Engineer: The target is a response regulator from Klebsiella pneumoniae: MNSSNHNMSAVIIDDHPFARLALKTVLENQNIVVTGEAADDFHAIQLVDRLQPDIVIVDVMQIGSSGIDVVTKLRQNHYAGSIVMVSGKNQIFYRKCSVDAGANAFISKKESMDNFVAAI

The starting design is a 68-residue minibinder: LLAAFRAQLRGLRRARREIKAMSRAHSAQQGLPPDEEVLDSIDAFVNMGEPMATRSYPRQVREAEANN

Backbone model:
């Protein structure tokens, strides 16, 4: 406890294994411990419930149900941690829907890294 | 300190190239064109992880780029 605390834990929800590998690499370079990965919403909800990570990162474009559905389900399941949505689309409507569903941040993949760092 | 920073940046750029090559090879094995959404995601995530020195852009410049 006293010698190894304060590394934030994260779960990545992303259907594309190569995109997921890239995100994991980036998070680990920021000293964030990736404790779990899921490629679909069903396994994601179970994994988050079990692991209770500090951060869940959801890549919106890849899930058969939208990533917004994942956020809604996480909050309905009382997950209290930070949810960061990441999308290749910077649409005002999509961003608003993500926040309304309970995401703490929505980050366009074409946006600055400052927004991502601030969200975590 | 500076050497470690530069090594981290080189590592991220290498990961970008290698992971994108893996994605292209996977698509080619399936007889498919490159998966542009995945390639864009790889670029975006690596760009988000760039070290602080490459984040010399002022906030206002980043906001202008985001509006493009």
């Amino acid at each position: 406890m006293n010698s190894s605390n304060h590394n934030m834990s994260a779960v990545i929800i992303d259907d594309h294994p190569f995109a997921r590998l890239a995100l994991k690499t980036v998070l680990e370079n920021q000293n964030i411990v990736v404790t779990g990965e899921a490629a679909d919403d069903f396994h994601a909800i179970q994994l988050v419930d079990r692991l209770q990570p500090d951060i869940v990162i959801v890549d919106v474009m890849q899930i058969g149900s939208s990533g917004i559905d994942v956020v809604t389900k996480l909050r309905q399941n009382h997950y209290a941690g930070s949810i960061v949505m990441v999308s290749g689309k910077n649409q005002i409507f999509y961003r608003k829907c993500s926040v309304d569903a309970g995401a703490n941040a929505f980050i366009s993949k074409k946006e600055s890294m400052d927004n991502f760092v601030a969200a975590i | 300190l500076l050497a470690a920073f530069r090594a981290q940046l080189r590592g991220l750029r290498r990961a970008r190239r290698e992971i994108k090559a893996m994605s292209r090879a996977h698509s080619a094995q399936q007889g498919l064109p490159p998966d542009e959404e995945v390639l864009d995601s790889i670029d975006a995530f690596v760009n988000m992880g760039e070290p602080m020195a490459t984040r010399s852009y002022p906030r206002q410049v980043r906001e202008a780029e985001a509006n493009n």

Where do they meet?

Analyst: Mostly on a helical, nonpolar face of the target. The binder's first helix covers target Phe18 and extends to Val26 and Asn29. Its second helix lies against target His16, Ala19, Ala22, Leu23 and Lys109. All structures and outcomes here are computed, and none is measured.

Engineer: What does Leu12→His do in the binder's first helix?

Analyst: Computed binding goes down. Leu12 rests against target Val26, and with histidine no reliable bound arrangement emerges. A polar ring probably suits that nonpolar neighbour poorly. The starting sequence remains the working design, on which each step builds.

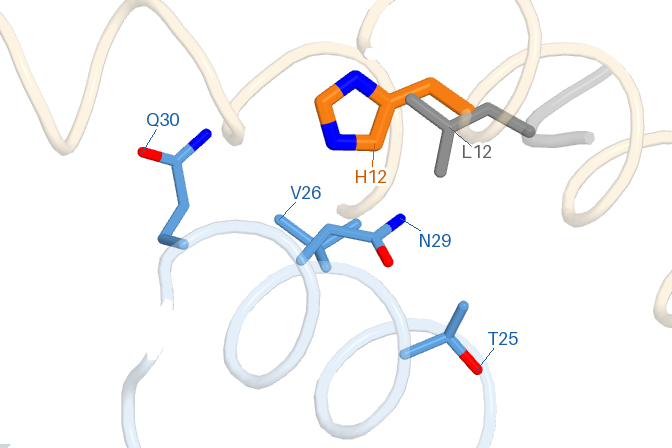
Leu12→His near target Val26 and Asn29, with the old side chain gray, the new one orange and target residues blue. Dashes in these pictures mark polar contacts in a single prediction; the description keeps to bonds found in a majority of the models.

Engineer: And Phe45→Met, in the second helix?

Analyst: It scores below the working design. Phe45 sits among target Ala19, Ala22, Leu23 and Val86, while the variant cannot be placed with confidence. A flexible chain may fill that pocket less well than a rigid ring.

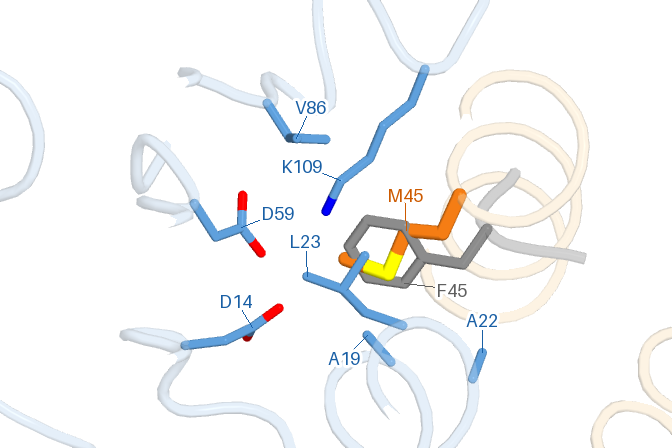
Phe45→Met among target Ala19, Ala22, Leu23 and Val86.

Engineer: What about Ser41→Met, a turn earlier?

Analyst: That is expected to hurt. Ser41 hydrogen-bonds to target Lys109, and with methionine the docking becomes uncertain. Losing a small polar partner for the lysine is a plausible cause.

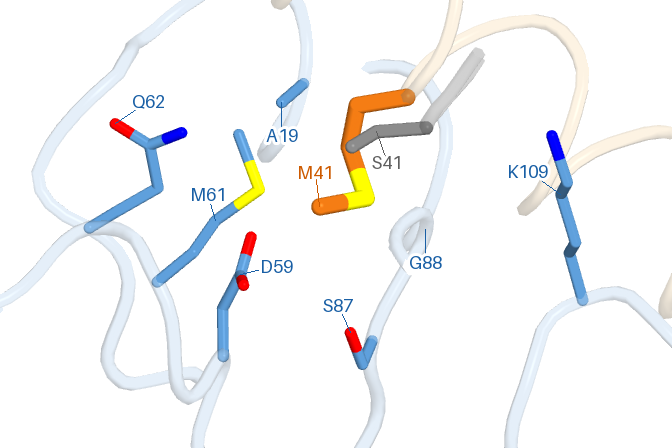
Ser41→Met near target Asp59 and Lys109.

Engineer: How does Arg62→Gly fare in the third helix?

Analyst: Computed binding is about the same, so arginine stays. The binder shifts on the target, but neither residue makes a lasting contact with it.

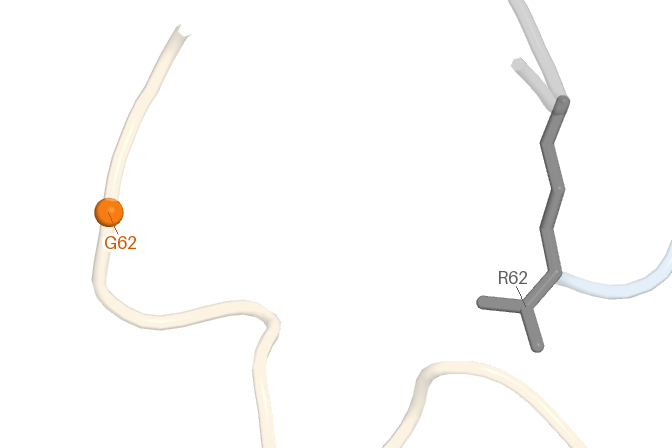
Arg62→Gly, with the old binder laid onto the new pose and no target residue close enough to draw.

Engineer: And Arg62→Val?

Analyst: It is predicted to be harmless, with no gain to keep. The binder again repositions, and valine engages the target no more steadily than arginine.

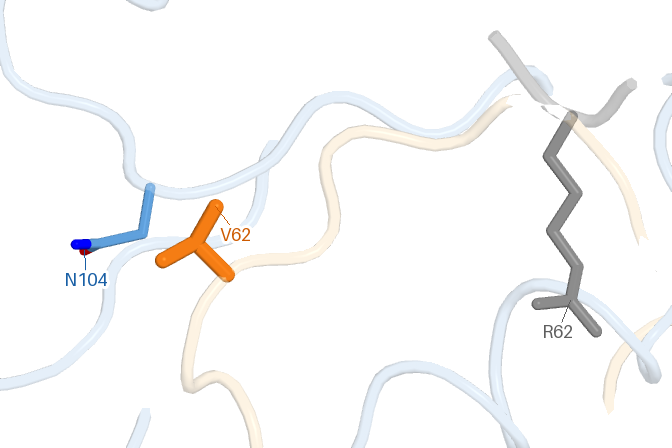
Arg62→Val near target Asn104, with the old binder laid onto the new pose.

Engineer: What does Ala25→Asp do in the first helix?

Analyst: It scores level with the working design, which stands. Neither side chain holds a target contact, so the added charge probably has little to act on.

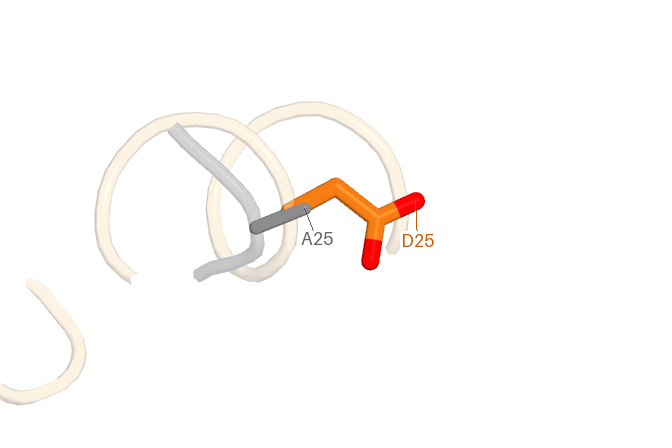
Ala25→Asp, with no target residue close enough to draw.

Engineer: Suppose Ser41→Asp comes with Ala66→Leu.

Analyst: Computed binding hardly moves, and neither is kept. In a shifted pose, Asp41 replaces serine's hydrogen bond to target Lys109 with a salt bridge, but also sits near the like charge of target Asp59. Attraction and repulsion may cancel. Position 66, in the binder's third helix, has no consistent contact either way.

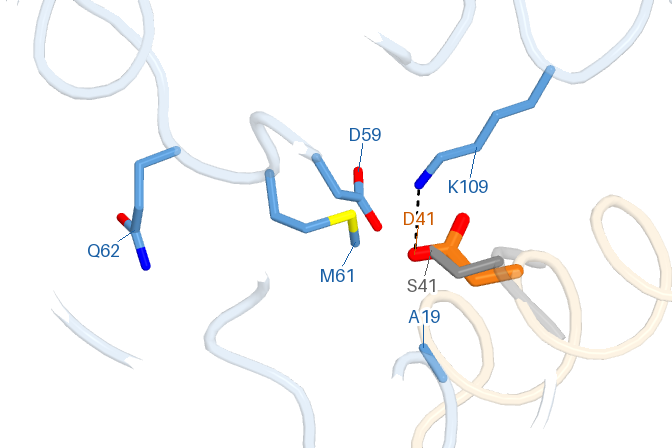
Ser41→Asp near target Asp59 and Lys109.

Engineer: What about Phe45→Ile?

Analyst: It underperforms in silico. The ring's contacts around target Leu23 and Val86 give way to an uncertain placement, suggesting that hydrophobicity alone is not enough here.

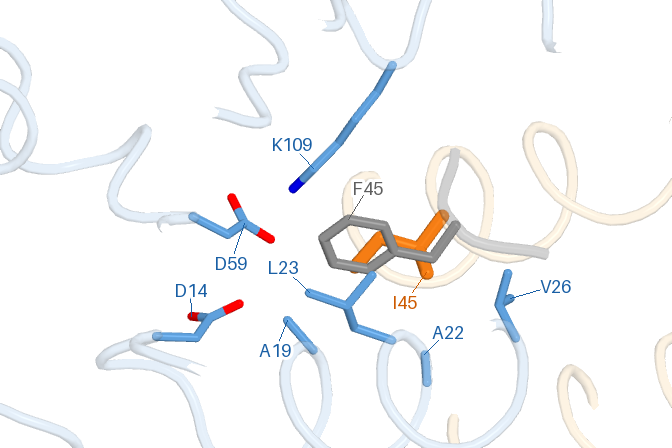
Phe45→Ile near target Ala19, Ala22 and Leu23.

Engineer: And Leu12→Gly together with Phe45→Leu?

Analyst: The pair is predicted to be harmful. Glycine removes the side chain touching target Val26, leucine replaces the ring in the pocket, and no dependable complex results. Either substitution could be responsible, or both.

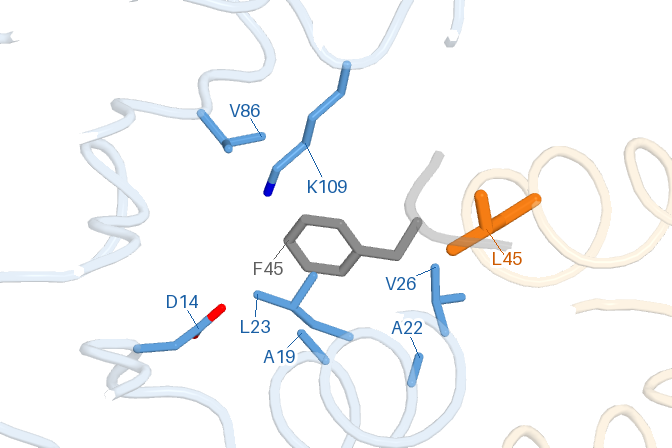
Phe45→Leu near target Ala22, Leu23 and Val86, with the variant laid onto the earlier design's pose.

Engineer: How about Ser23→Tyr with Glu37→Leu?

Analyst: Computed binding drops. Ser23, in the first helix, lies against target Phe18, while Glu37, in the second, grazes target Met61. The variant has no trustworthy pose. Tyrosine might crowd Phe18, but this step cannot separate the two effects.

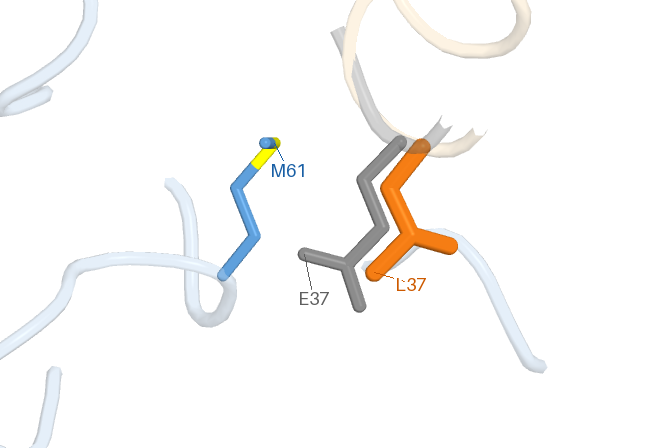
Glu37→Leu near target Met61.

Engineer: What does Val38→Glu do in the second helix?

Analyst: Computed binding goes up sharply, and this becomes the working design. Valine touches only target His16. Glutamate also reaches target Phe18 and Ala19 and hydrogen-bonds to their backbone. They lie at the start of a helix, where free amide groups welcome a carboxylate, which likely explains the gain. As the binder resettles, its Asp35 hydrogen-bonds to target His16, its Met48 forms a backbone hydrogen bond with target Met113, and its Met52 meets target Asp114.

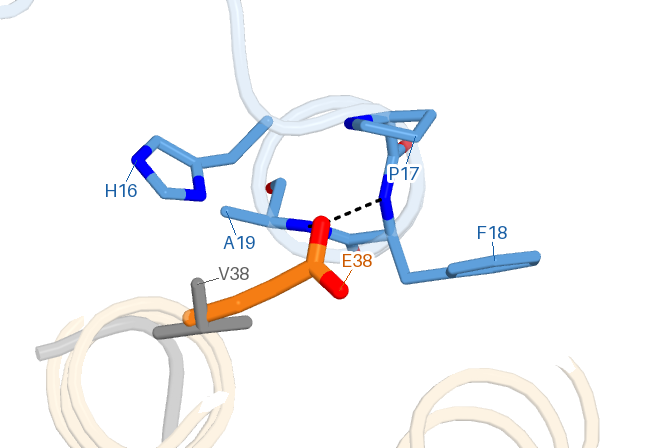
Val38→Glu beside target His16, Pro17, Phe18 and Ala19.

Engineer: And Glu38→Asp?

Analyst: It scores below the working design, so glutamate stays. Aspartate keeps the backbone bond to target Ala19 but loses the one to Phe18, and binder Asp35 lets go of target His16. The charge is unchanged, so reach seems to matter.

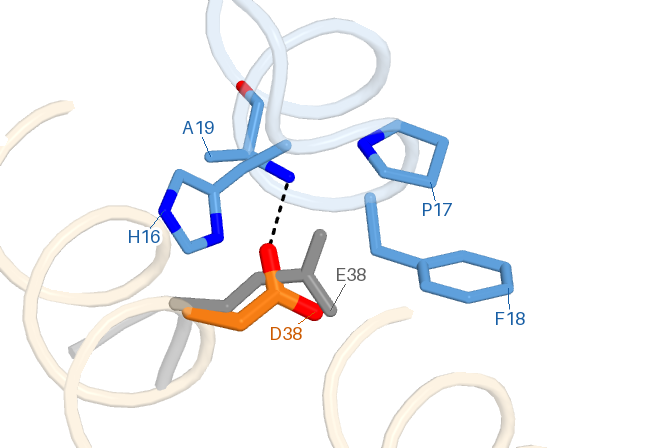
Glu38→Asp beside target His16, Phe18 and Ala19.

Engineer: What about Ala44→Phe, further along that helix?

Analyst: The prediction is essentially unchanged, and alanine stays. Both touch target Lys109, and the ring adds target Met113. Binder Met48 and Met52 gain nonpolar contacts but lose their respective links to the target's Met113 backbone and Asp114, while binder Phae45 leaves Lys109. The trades may balance.

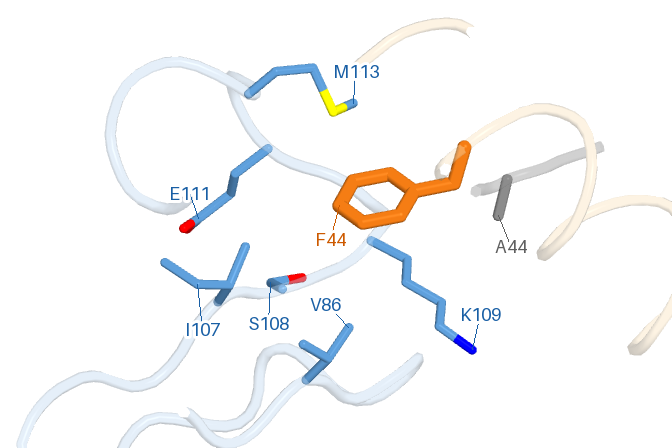
Ala44→Phe near target Lys109 and Met113.

Engineer: And Ala44→Ile with Arg55→Lys?

Analyst: Together they are expected to hurt badly. Isoleucine keeps the contact with target Lys109 and adds target Gly88, but binder Ser41 and Phe45 both lose their hold on that lysine. Binder position 55 only brushes target Ser112 in either form. Branching near the backbone at 44 may disturb the fit, though neither substitution is isolated.

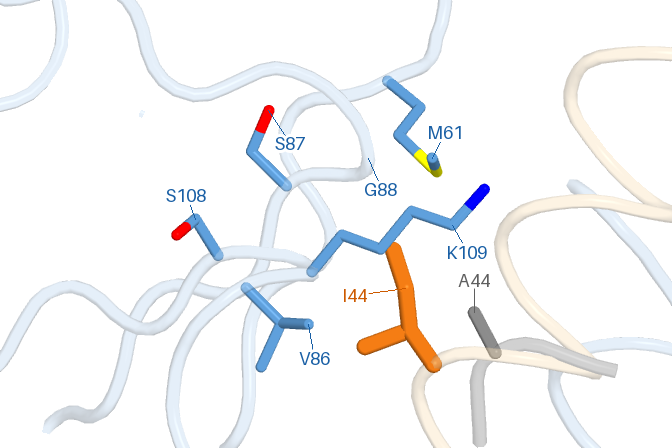
Ala44→Ile near target Gly88 and Lys109.

Engineer: How does Phe45→Val fare?

Analyst: It scores far below the working design. Valine still touches target Ala22 and Leu23 and picks up Val26, but gives up Ala19, Val86 and Lys109. It appears too short to span the pocket.

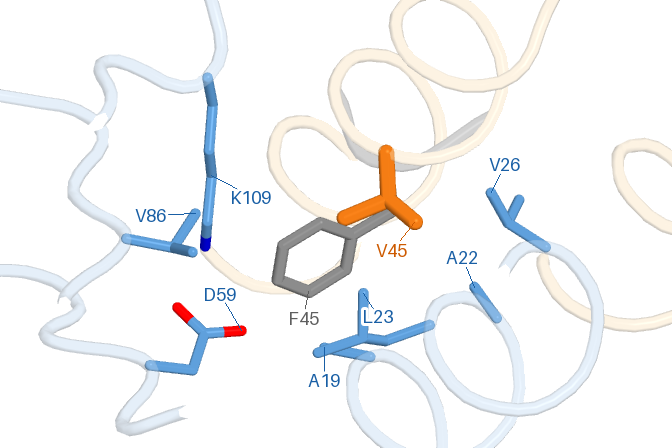
Phe45→Val near target Ala22, Leu23, Val26 and Val86.

Engineer: And Phe45→Tyr?

Analyst: It outperforms the working design in silico and is carried forward. The ring keeps phenylalanine's contacts, while the hydroxyl hydrogen-bonds to target Asp14 and Asp59. The pocket seems to reward a ring tipped with a polar group. Elsewhere, binder Met48 gains target Phe116, and binder Glu38 loses its contact and bond with target Ala19.

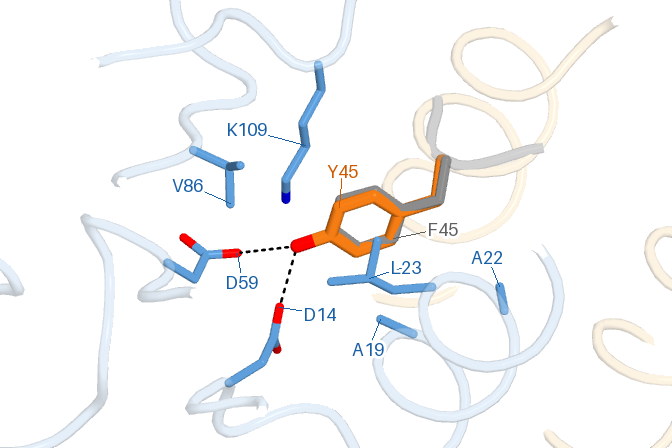
Phe45→Tyr among target Asp14, Leu23, Asp59 and Val86.

Engineer: What about Val46→Phe with Pro51→Ala, both in the second helix?

Analyst: The pair is predicted to be helpful, and both enter the working design. Valine only skims target Ala22 and Val26, whereas phenylalanine lies against both and Thr25. Position 51 has no stable target contact before or after, though removing proline may steady the helix, so the credit cannot be assigned. Binder Gln8 and Leu12 gain contacts with target Asn29, and Glu38 recovers its bond to target Ala19, while Tyr45 loses its bond to target Asp14.

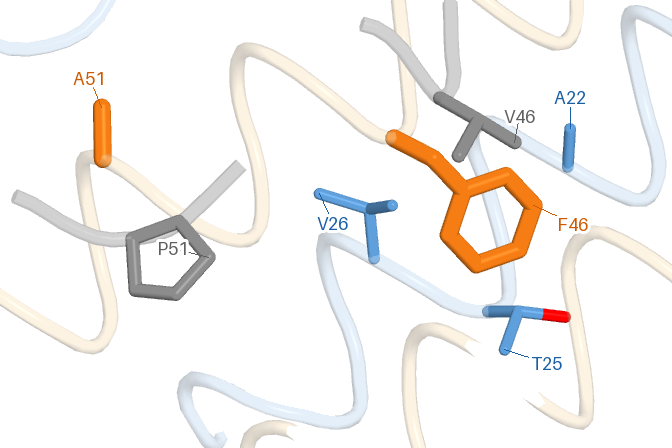
Val46→Phe and Pro51→Ala, with target Ala22, Thr25 and Val26.

Engineer: Which design comes out best overall?

Analyst: The one carrying Val38→Glu, Phe45→Tyr, Val46→Phe and Pro51→Ala. Its computed binding is far above the start's, and its interface is predicted with confidence: LLAAFRAQLRGLRRARREIKAMSRAHSAQQGLPPDEEELDSIDAYFNMGEAMATRSYPRQVREAEANN

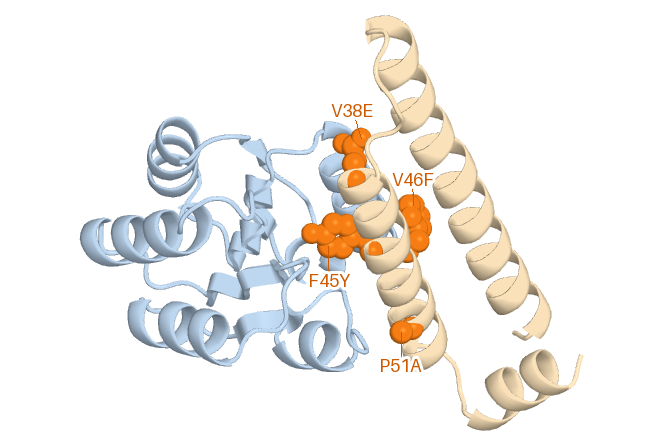
The whole final complex, with the target pale blue, the binder pale orange and side chains that differ from the start as orange spheres.

Engineer: So what does this target want from a binder?

Analyst: The predictions favor glutamate at binder position 38, long enough to reach the backbone of target Phe18 and Ala19, and an aromatic ring at 45, preferably tyrosine bonding to target Asp59. They favor phenylalanine at 46 and alanine at 51 as a pair. They also support keeping leucine at 12 and a small polar residue at 41 beside target Lys109. Binder Ile19, Met22 and Ile42 cover target Phe18, though no step varies them.

They disfavor nonaromatic replacements at 45, a shorter acid at 38, histidine at 12 and methionine at 41, along with the pairs Tyr23 with Leu37 and Ile44 with Lys55. The substitutions at 25 and 62, outside the interface, offer no predicted gain.